# Nanobody mutations against a universal stress protein

The target is a universal stress protein from Pseudomonadota: MLILLVAVDGSAYSDRALGYAMARVANSREAVELRLLNVQLPLGGVNVKLFISAESQQEYSREQGLEVLAASRERLAQAGIACQHHIGVGDPGQVIADYARSTGCAEVIMGTQGRGALAGAVMGSVAQKVVNLSPVPVVLVK

The starting binder is a nanobody, numbered sequentially along its chain: QVQLVESGGGLVQAEGSLRLSCLVSGDVLIILLMGWYRQAPGKQREFVARISDSGKIKYADSVRGRFTISKDNSKKTLYLQMGSLQPEDTAVYYCRLIGLRIYWGQGTQVTVSS

Here is the predicted structure of the unmutated complex.
């Protein structure tokens, strides 16, 4: 069983990365499991985190992350591809690398850029950090 | 203390309409999300609709196009306008607020007869 981690942030870049992962599933001789990961930023923008319970923060982040993953999960379901999903909270590059380490995935698949893509940039800051931190091969998809 | 009180449930014939209300009382410091959930007998509680503080709305696929969530901040009230009701919509409907903690109302019964 080969596990491929796909980082999804709702951008066109991550959509193309998912498409690449789906092609890997279709063309693989071995069984492949896709795991979708979305990373949510902490509730720092609310600025009352000392008063917001851990349960409330976790549930809010889960629901926001599921919204981001909804189209990707539907796309996989329509293609008959089983997947697992996870919503992490924290710095995206760090969370992606940590999740790759803890799950024993074979590869991380992600876009070269994300929602905050900058004109003229070759590779986004999250992708740069994942390449630096990842314990496994990283496939960057344009 | 924060309390959520649902109202507006009842018995209605298929294809009918109901409007549920959820009154928020108490000192609500922060509201991140409000929403409606429902639980039919012998089933797990399921998502129906939610609205964020900024007004972003999401519906379950089973109710999209038939139900409308809205809120009135001046009255501290969340609404669910339910149209084209079917027997499978029969359930206890719960209001939920995610804020400093997660709050649930006691629920209001909606029964749709054929």
């Amino acid at each position: 069983m080969l596990i491929l981690l796909v980082a999804v942030d709702g951008s066109a870049y991550s959509d193309r990365a998912l498409g690449y992962a789906m092609a890997r599933v279709a063309n693989s001789r071995e069984a492949v499991e896709l795991r979708l990961l979305n990373v949510q930023l902490p509730l720092g923008g609310v600025n009352v985190k000392l008063f917001i319970s851990a349960e409330s923060q976790q549930e809010y982040s889960r629901e926001q992350g599921l919204e981001v993953l909804a189209a990707s999960r539907e796309r996989l379901a329509q293609a008959g591809i089983a997947c697992q999903h996870h919503i992490g909270v924290g710095d995206p590059g760090q969370v992606i690398a940590d999740y790759a380490r803890s799950t024993g995935c074979a590869e991380v698949i992600m876009g070269t850029q994300g929602r905050g893509a900058l004109a003229g940039a070759v590779m986004g800051s999250v992708a740069q950090k994942v390449v630096n931190l990842s314990p496994v091969p990283v496939v960057l998809v344009k | 203390q924060v309390q959520l009180v649902e109202s507006g449930g009842g018995l209605v014939q298929a294809e009918g309409s109901l409007r549920l209300s959820c009154l928020v009382s108490g000192d609500v410091l922060i509201i991140l999300l409000m929403g409606w959930y429902r639980q039919a007998p012998g089933k797990q509680r399921e998502f129906v609709a939610r609205i964020s503080d900024s007004g972003k709305i999401k519906y379950a696929d089973s109710v999209r196009g038939r139900f409308t969530i809205s809120k009135d901040n001046s009255k501290k009230t969340l609404y669910l306008q339910m149209g084209s009701l079917q027997p499978e919509d029969t359930a206890v409907y719960y209001c939920r607020l995610i804020g400093l903690r997660i709050y649930w109302g006691q629920g209001t019964q909606v029964t749709v007869s054929s």

All structures and outcomes here are computed predictions, and none has been confirmed by experiment.

## Gly99Thr + Arg101His

The Gly99Thr + Arg101His variant is predicted to bind the target less well than its parent, the starting design. In the parent's CDR3, the Gly99 backbone hydrogen-bonds to target Ser56, while Arg101 only grazes target Ser53 and Ser56. The variant cannot be placed reliably, so the cause is unclear, though threonine may crowd a spot suited to glycine. Neither mutation is kept.

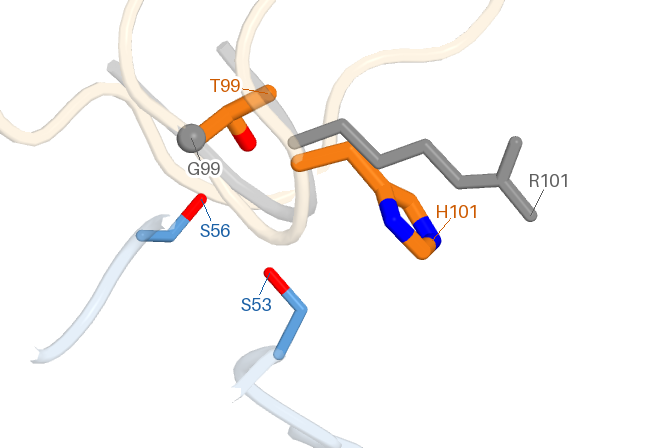
Gly99Thr + Arg101His beside target Ser53 and Ser56, with old side chains gray, new ones orange and target residues blue. In every panel, a dashed line is a polar contact in that particular model; a bond that most other predictions lack is treated as absent in the text.

## Ile98Leu

The Ile98Leu form is expected to grip the target about as tightly as the parent. This CDR3 side chain shifts from target Ser56 and Glu59 to Glu59 and Tyr60, apparently an even trade along the helix. The parent stays.

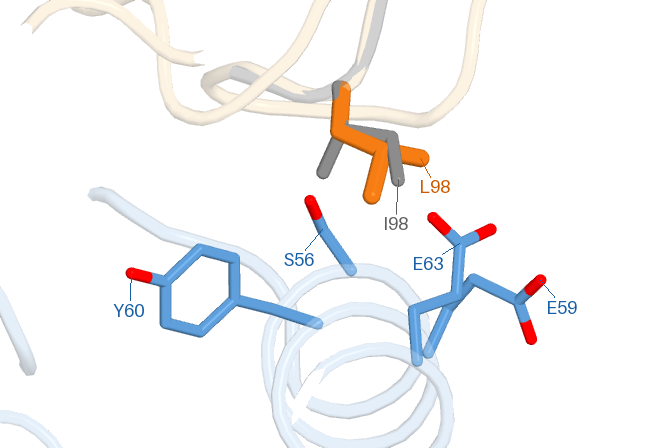
Ile98Leu with target Ser56, Glu59, Tyr60 and Glu63.

## Gly99Leu + Leu100Phe

Gly99Leu + Leu100Phe performs worse than the parent in the prediction. The parent's Leu100 rests against target Phe51 and Ile52, and its backbone hydrogen-bonds to target Ser53, next to Gly99's bond with Ser56. No dependable binding mode emerges for the variant. Extra bulk may obstruct this close backbone approach, and both mutations are dropped.

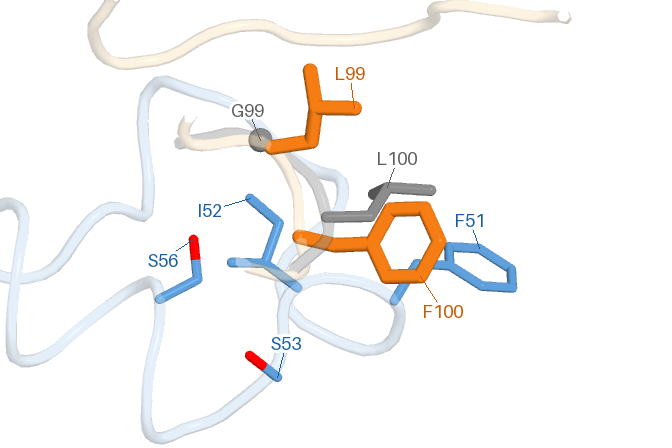
Gly99Leu + Leu100Phe laid onto the parent's pose, with target Phe51, Ile52, Ser53 and Ser56.

## Ile31Phe + Ile98Leu

Per the model, binding after Ile31Phe + Ile98Leu moves sharply upward. Leu98 again meets target Glu59 and Tyr60. In CDR1, Ile31 has no consistent contact and Phe31 merely brushes target Ile52, but its neighbours gain: Leu29 reaches target Phe51, and Ile30 reaches Asn47 and Phe51. Binder Lys56 loses its salt bridge to target Glu67, and Leu100 gives up target Ile52 and its backbone pairing with Ser53.

Since Ile98Leu alone changes little, Phe31 probably matters, perhaps by reshaping CDR1 and perhaps only together with Leu98. This variant becomes the parent.

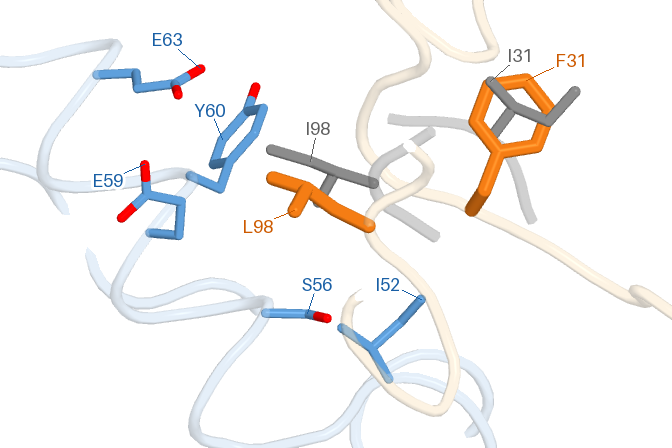
Ile31Phe + Ile98Leu with target Ile52, Ser56, Glu59, Tyr60 and Glu63.

## Leu29Phe + Leu98Arg + Ile102Val

Swapping in Leu29Phe + Leu98Arg + Ile102Val is predicted to leave a much weaker binder. In the parent, Leu29 touches target Phe51, Leu98 covers Glu59 and Tyr60, and CDR3 Ile102 lies along Glu55, Ser56 and Glu59. The variant's placement is uncertain. Arginine may fit poorly in leucine's space despite the nearby acids, but no mutation is isolated. The parent stands.

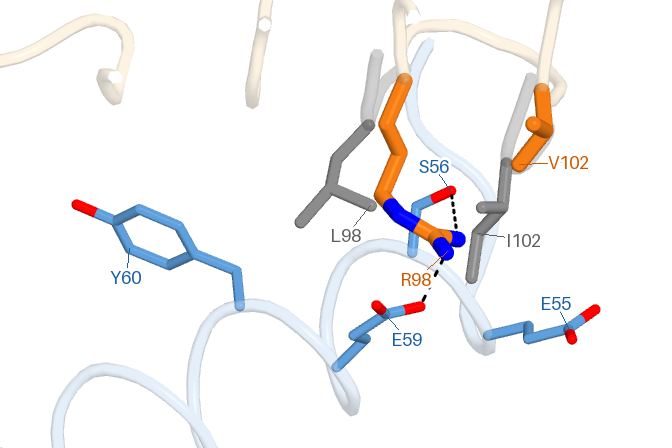
Leu98Arg and Ile102Val with target Glu55, Ser56, Glu59 and Tyr60.

## Leu32Phe + Leu98Ile + Ile102Phe

The Leu32Phe + Leu98Ile + Ile102Phe variant is expected to be far less able to bind. The parent's Leu32, in CDR1, nestles among target Leu43, Ile52, Gln57 and Tyr60, while Leu98 and Ile102 flank Glu59. The variant finds no convincing position. Aromatic rings may be too large at 32 or 102, and the parent is retained.

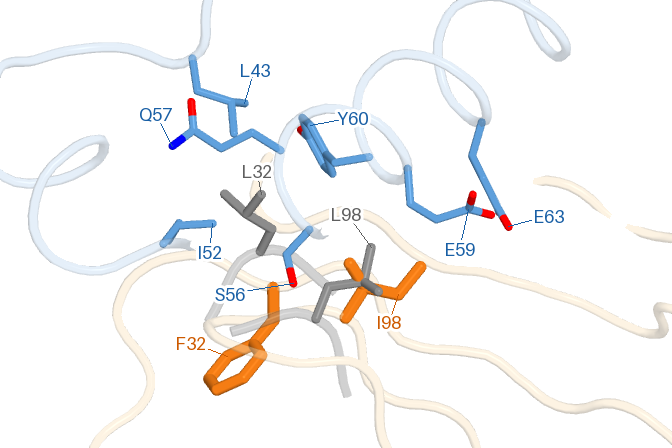
Leu32Phe and Leu98Ile with target Leu43, Ile52, Ser56, Gln57, Glu59, Tyr60 and Glu63.

## Leu29Pro + Leu33Ile + Leu98Ile

The Leu29Pro + Leu33Ile + Leu98Ile form is modelled as gripping the target less tightly. Pro29 loses target Phe51, Ile33 in CDR1 adds Glu63 to its Tyr60 contact, and Ile98 returns to Ser56 and Glu59. Binder Asp53 gains a hydrogen bond to target Tyr60, and Leu100 recovers its earlier contacts. However, Ile30 lets go of target Asn47 and Phe51, and Leu32 of Leu43. The looser CDR1 plausibly outweighs the gains, and nothing carries forward.

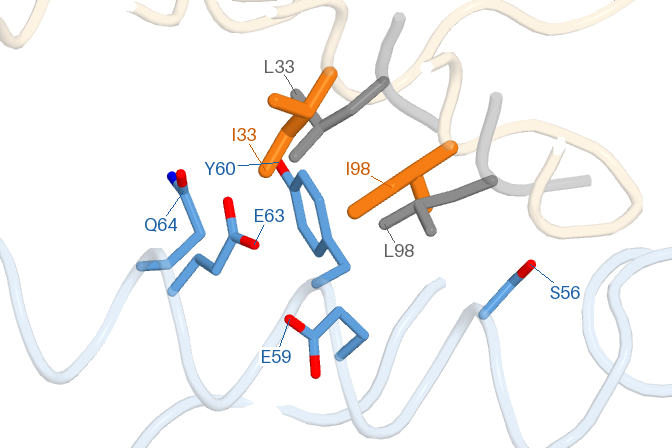
Leu33Ile and Leu98Ile with target Ser56, Glu59, Tyr60, Glu63 and Gln64.

## Leu29Pro + Leu100Asn + Ile102Pro

Against the target, Leu29Pro + Leu100Asn + Ile102Pro is predicted to perform worse than the parent. Here Pro29 keeps target Phe51. Asn100 trades leucine's packing and backbone bond with Phe51 for hydrogen bonds to target Ser53, and Pro102 no longer reaches Glu59. Gly99 loses its backbone pairing with target Ser53, and Arg101 its bond to Ser56. Proline, rigid and lacking an amide hydrogen, may distort CDR3. The parent is unchanged.

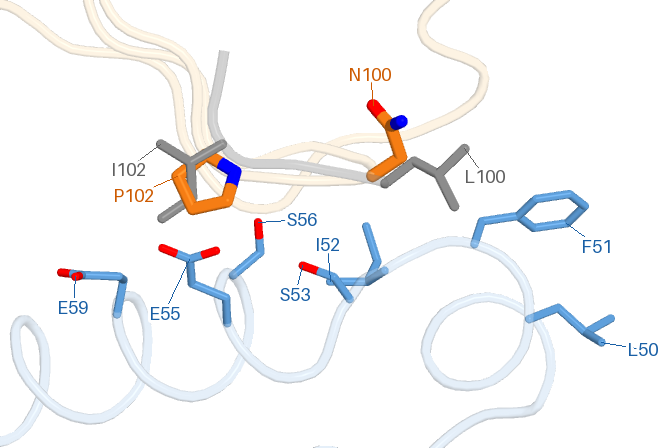
Leu100Asn and Ile102Pro with target Leu50, Phe51, Ile52, Ser53, Glu55, Ser56 and Glu59.

## Leu32Trp + Arg96His + Leu98Met

Modelled binding after Leu32Trp + Arg96His + Leu98Met falls steeply. The parent's Arg96, in CDR3, forms salt bridges with target Glu59 and Glu63, while Leu32 and Leu98 both touch Tyr60. The variant has no trustworthy structure on the target. Short, mostly neutral histidine is unlikely to replace those bridges, and tryptophan may overfill Leu32's niche. The variant is discarded.

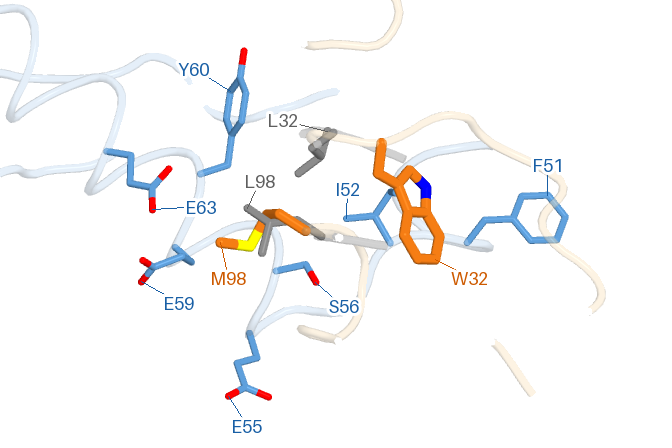
Leu32Trp and Leu98Met laid onto the parent's pose, with target Phe51, Ile52, Glu55, Ser56, Glu59, Tyr60 and Glu63.

## Leu33Val + Arg96Ile

Swapping in Leu33Val + Arg96Ile is expected to give a far weaker binder. Valine shortens the side chain that meets target Tyr60, and isoleucine removes the charge facing Glu59 and Glu63. Placement is again unreliable. Losing Arg96 is a likely cause, shared with the previous variant but never tested alone. The parent remains.

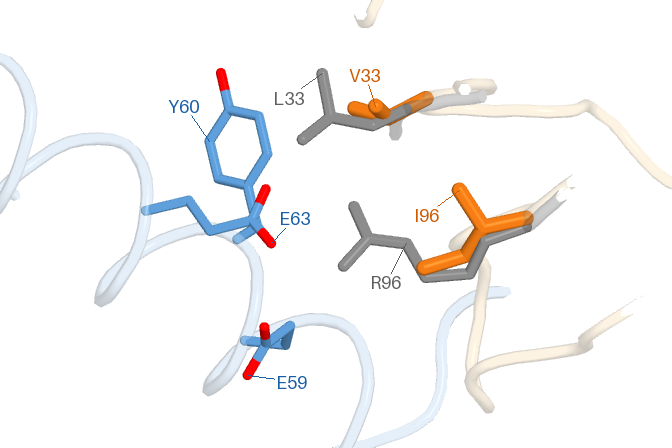
Leu33Val + Arg96Ile laid onto the parent's pose, with target Glu59, Tyr60 and Glu63.

## Ile30Ser

The Ile30Ser variant is predicted to bind about as well as the parent. Isoleucine touches target Asn47, Phe51 and Ile52, whereas serine keeps only Phe51, and the Leu100 backbone gains a hydrogen bond to target Ser53. Bulk at 30 seems dispensable, but the mutation is not adopted here.

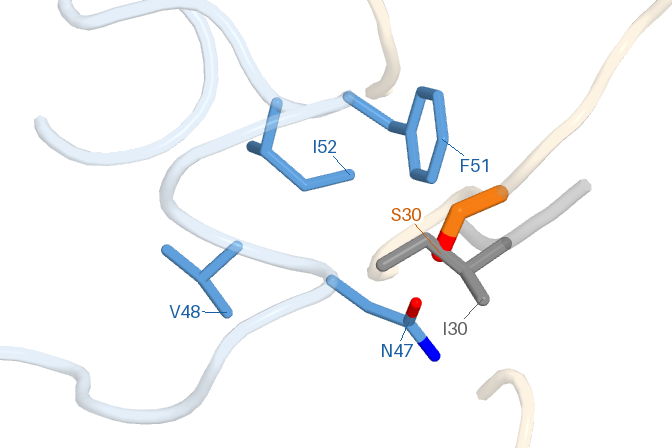
Ile30Ser with target Asn47, Val48, Phe51 and Ile52.

## Leu33Arg

The Leu33Arg form is predicted to grip the target more tightly. Arginine preserves leucine's contact with target Tyr60 and adds a salt bridge to Glu63 and a hydrogen bond to Gln64. Its long hydrocarbon stem and charged tip appear to suit an aromatic ring bordered by polar residues. This is the new parent.

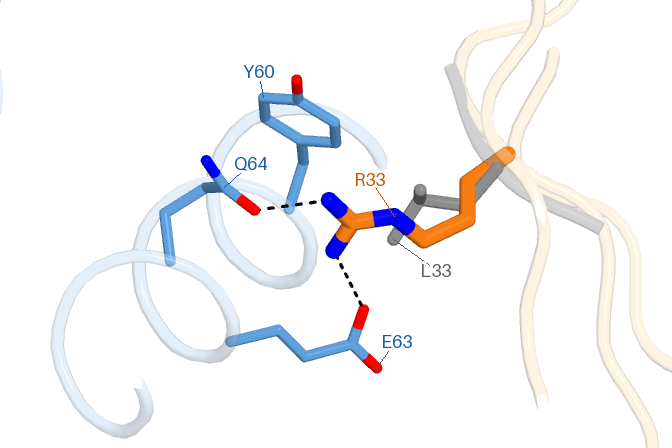
Leu33Arg with target Tyr60, Glu63 and Gln64.

## Ile30Ser + Ser54Asp + Leu100Asn

In the prediction, Ile30Ser + Ser54Asp + Leu100Asn outperforms the parent. Ser30 again keeps only target Phe51, and position 54 in CDR2 has no lasting contact before or after. Asn100 retains the backbone bond to Phe51 without leucine's packing, while binder Arg50 loses its salt bridge to target Glu63. These contacts do not explain the gain, and no single mutation can be credited. All three carry forward.

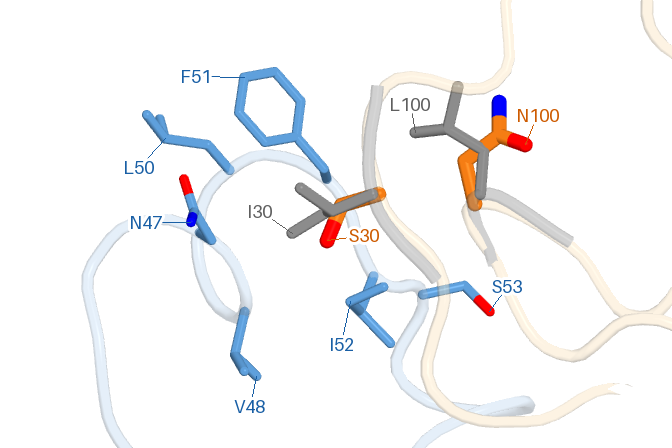
Ile30Ser and Leu100Asn with target Asn47, Val48, Leu50, Phe51, Ile52 and Ser53.

## Ser30Met + Arg50Tyr + Arg101Tyr

Per the model, binding after Ser30Met + Arg50Tyr + Arg101Tyr declines. Met30 extends beyond target Phe51 to Asn47, Val48 and Ile52. In CDR2, Tyr50 replaces arginine's salt bridge to target Glu67 with a hydrogen bond and packing, and Arg33 picks up that bridge. Tyr101 leans on target Ser53 instead of bonding to Ser56. Gly99's bonds to Ser53 disappear as Asn100 forms its own, and Leu32 loses target Gln57.

Removing positive charge near an acidic helix, or rearranging CDR3, may cost more than methionine adds. The parent is kept.

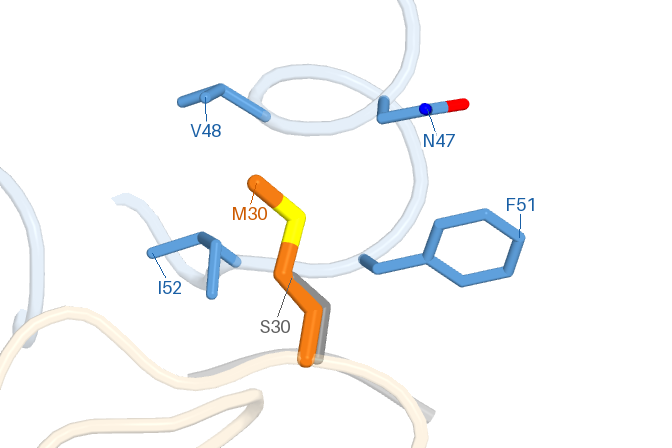
Ser30Met with target Asn47, Val48, Phe51 and Ile52.

## Asp53Thr

Swapping in Asp53Thr is expected to leave a roughly equal binder. Neither side chain at this CDR2 position holds a consistent target contact, which probably explains the indifference. Asp53 stays.

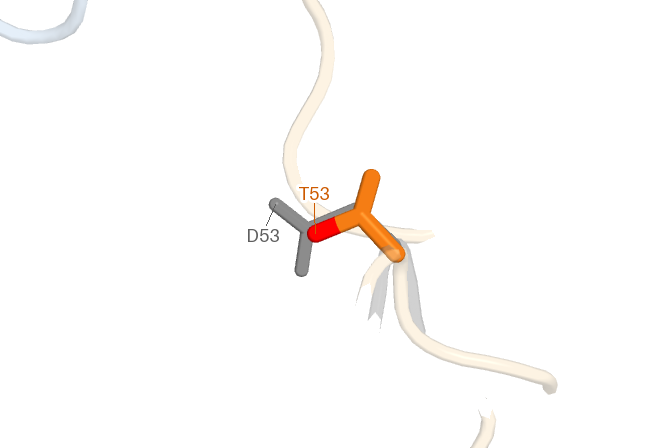
Asp53Thr, with no target residue close enough to be drawn.

## What the predictions favor

The best design carries Ile30Ser + Ile31Phe + Leu33Arg + Ser54Asp + Ile98Leu + Leu100Asn. It has a confidently modelled interface and is predicted to bind far better than the start.

Its sequence is: QVQLVESGGGLVQAEGSLRLSCLVSGDVLSFLRMGWYRQAPGKQREFVARISDDGKIKYADSVRGRFTISKDNSKKTLYLQMGSLQPEDTAVYYCRLLGNRIYWGQGTQVTVSS

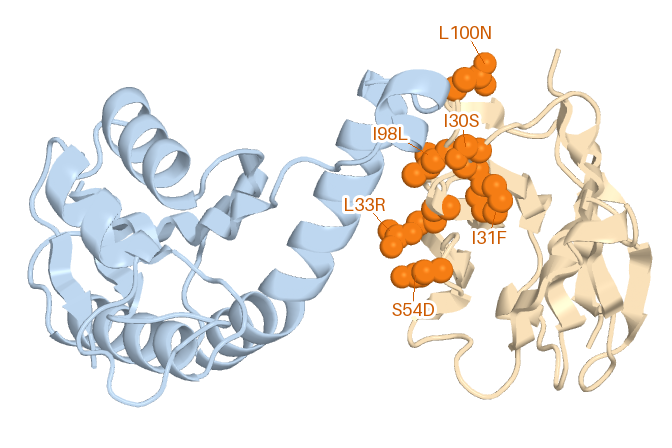
The final complex, with the target pale blue, the binder pale orange and side chains that differ from the start as orange spheres.

The predictions favor positive charge facing the target's acidic helix: binder Arg96 at Glu59 and Glu63, Arg33 at Glu63, and Arg50 at Glu67, with framework Tyr37 hydrogen-bonding to Glu63. Of these, only Arg33's benefit is isolated.

They also favor medium aliphatic side chains: binder Leu32 and Leu98 around target Tyr60, Leu29 at Phe51, and Ile102 along the helix. Phe31 paired with Leu98 appears to help CDR1 settle. The backbone of binder residues 99 to 101 bonds to target Phe51, Ser53 and Ser56, with glycine seemingly preferred at 99. Small or polar residues are tolerated at binder positions 30 and 100.

The predictions discourage aromatics at binder position 32, larger residues at 99, proline at 29 or 102, and loss of Arg96, although each warning comes from combined mutations.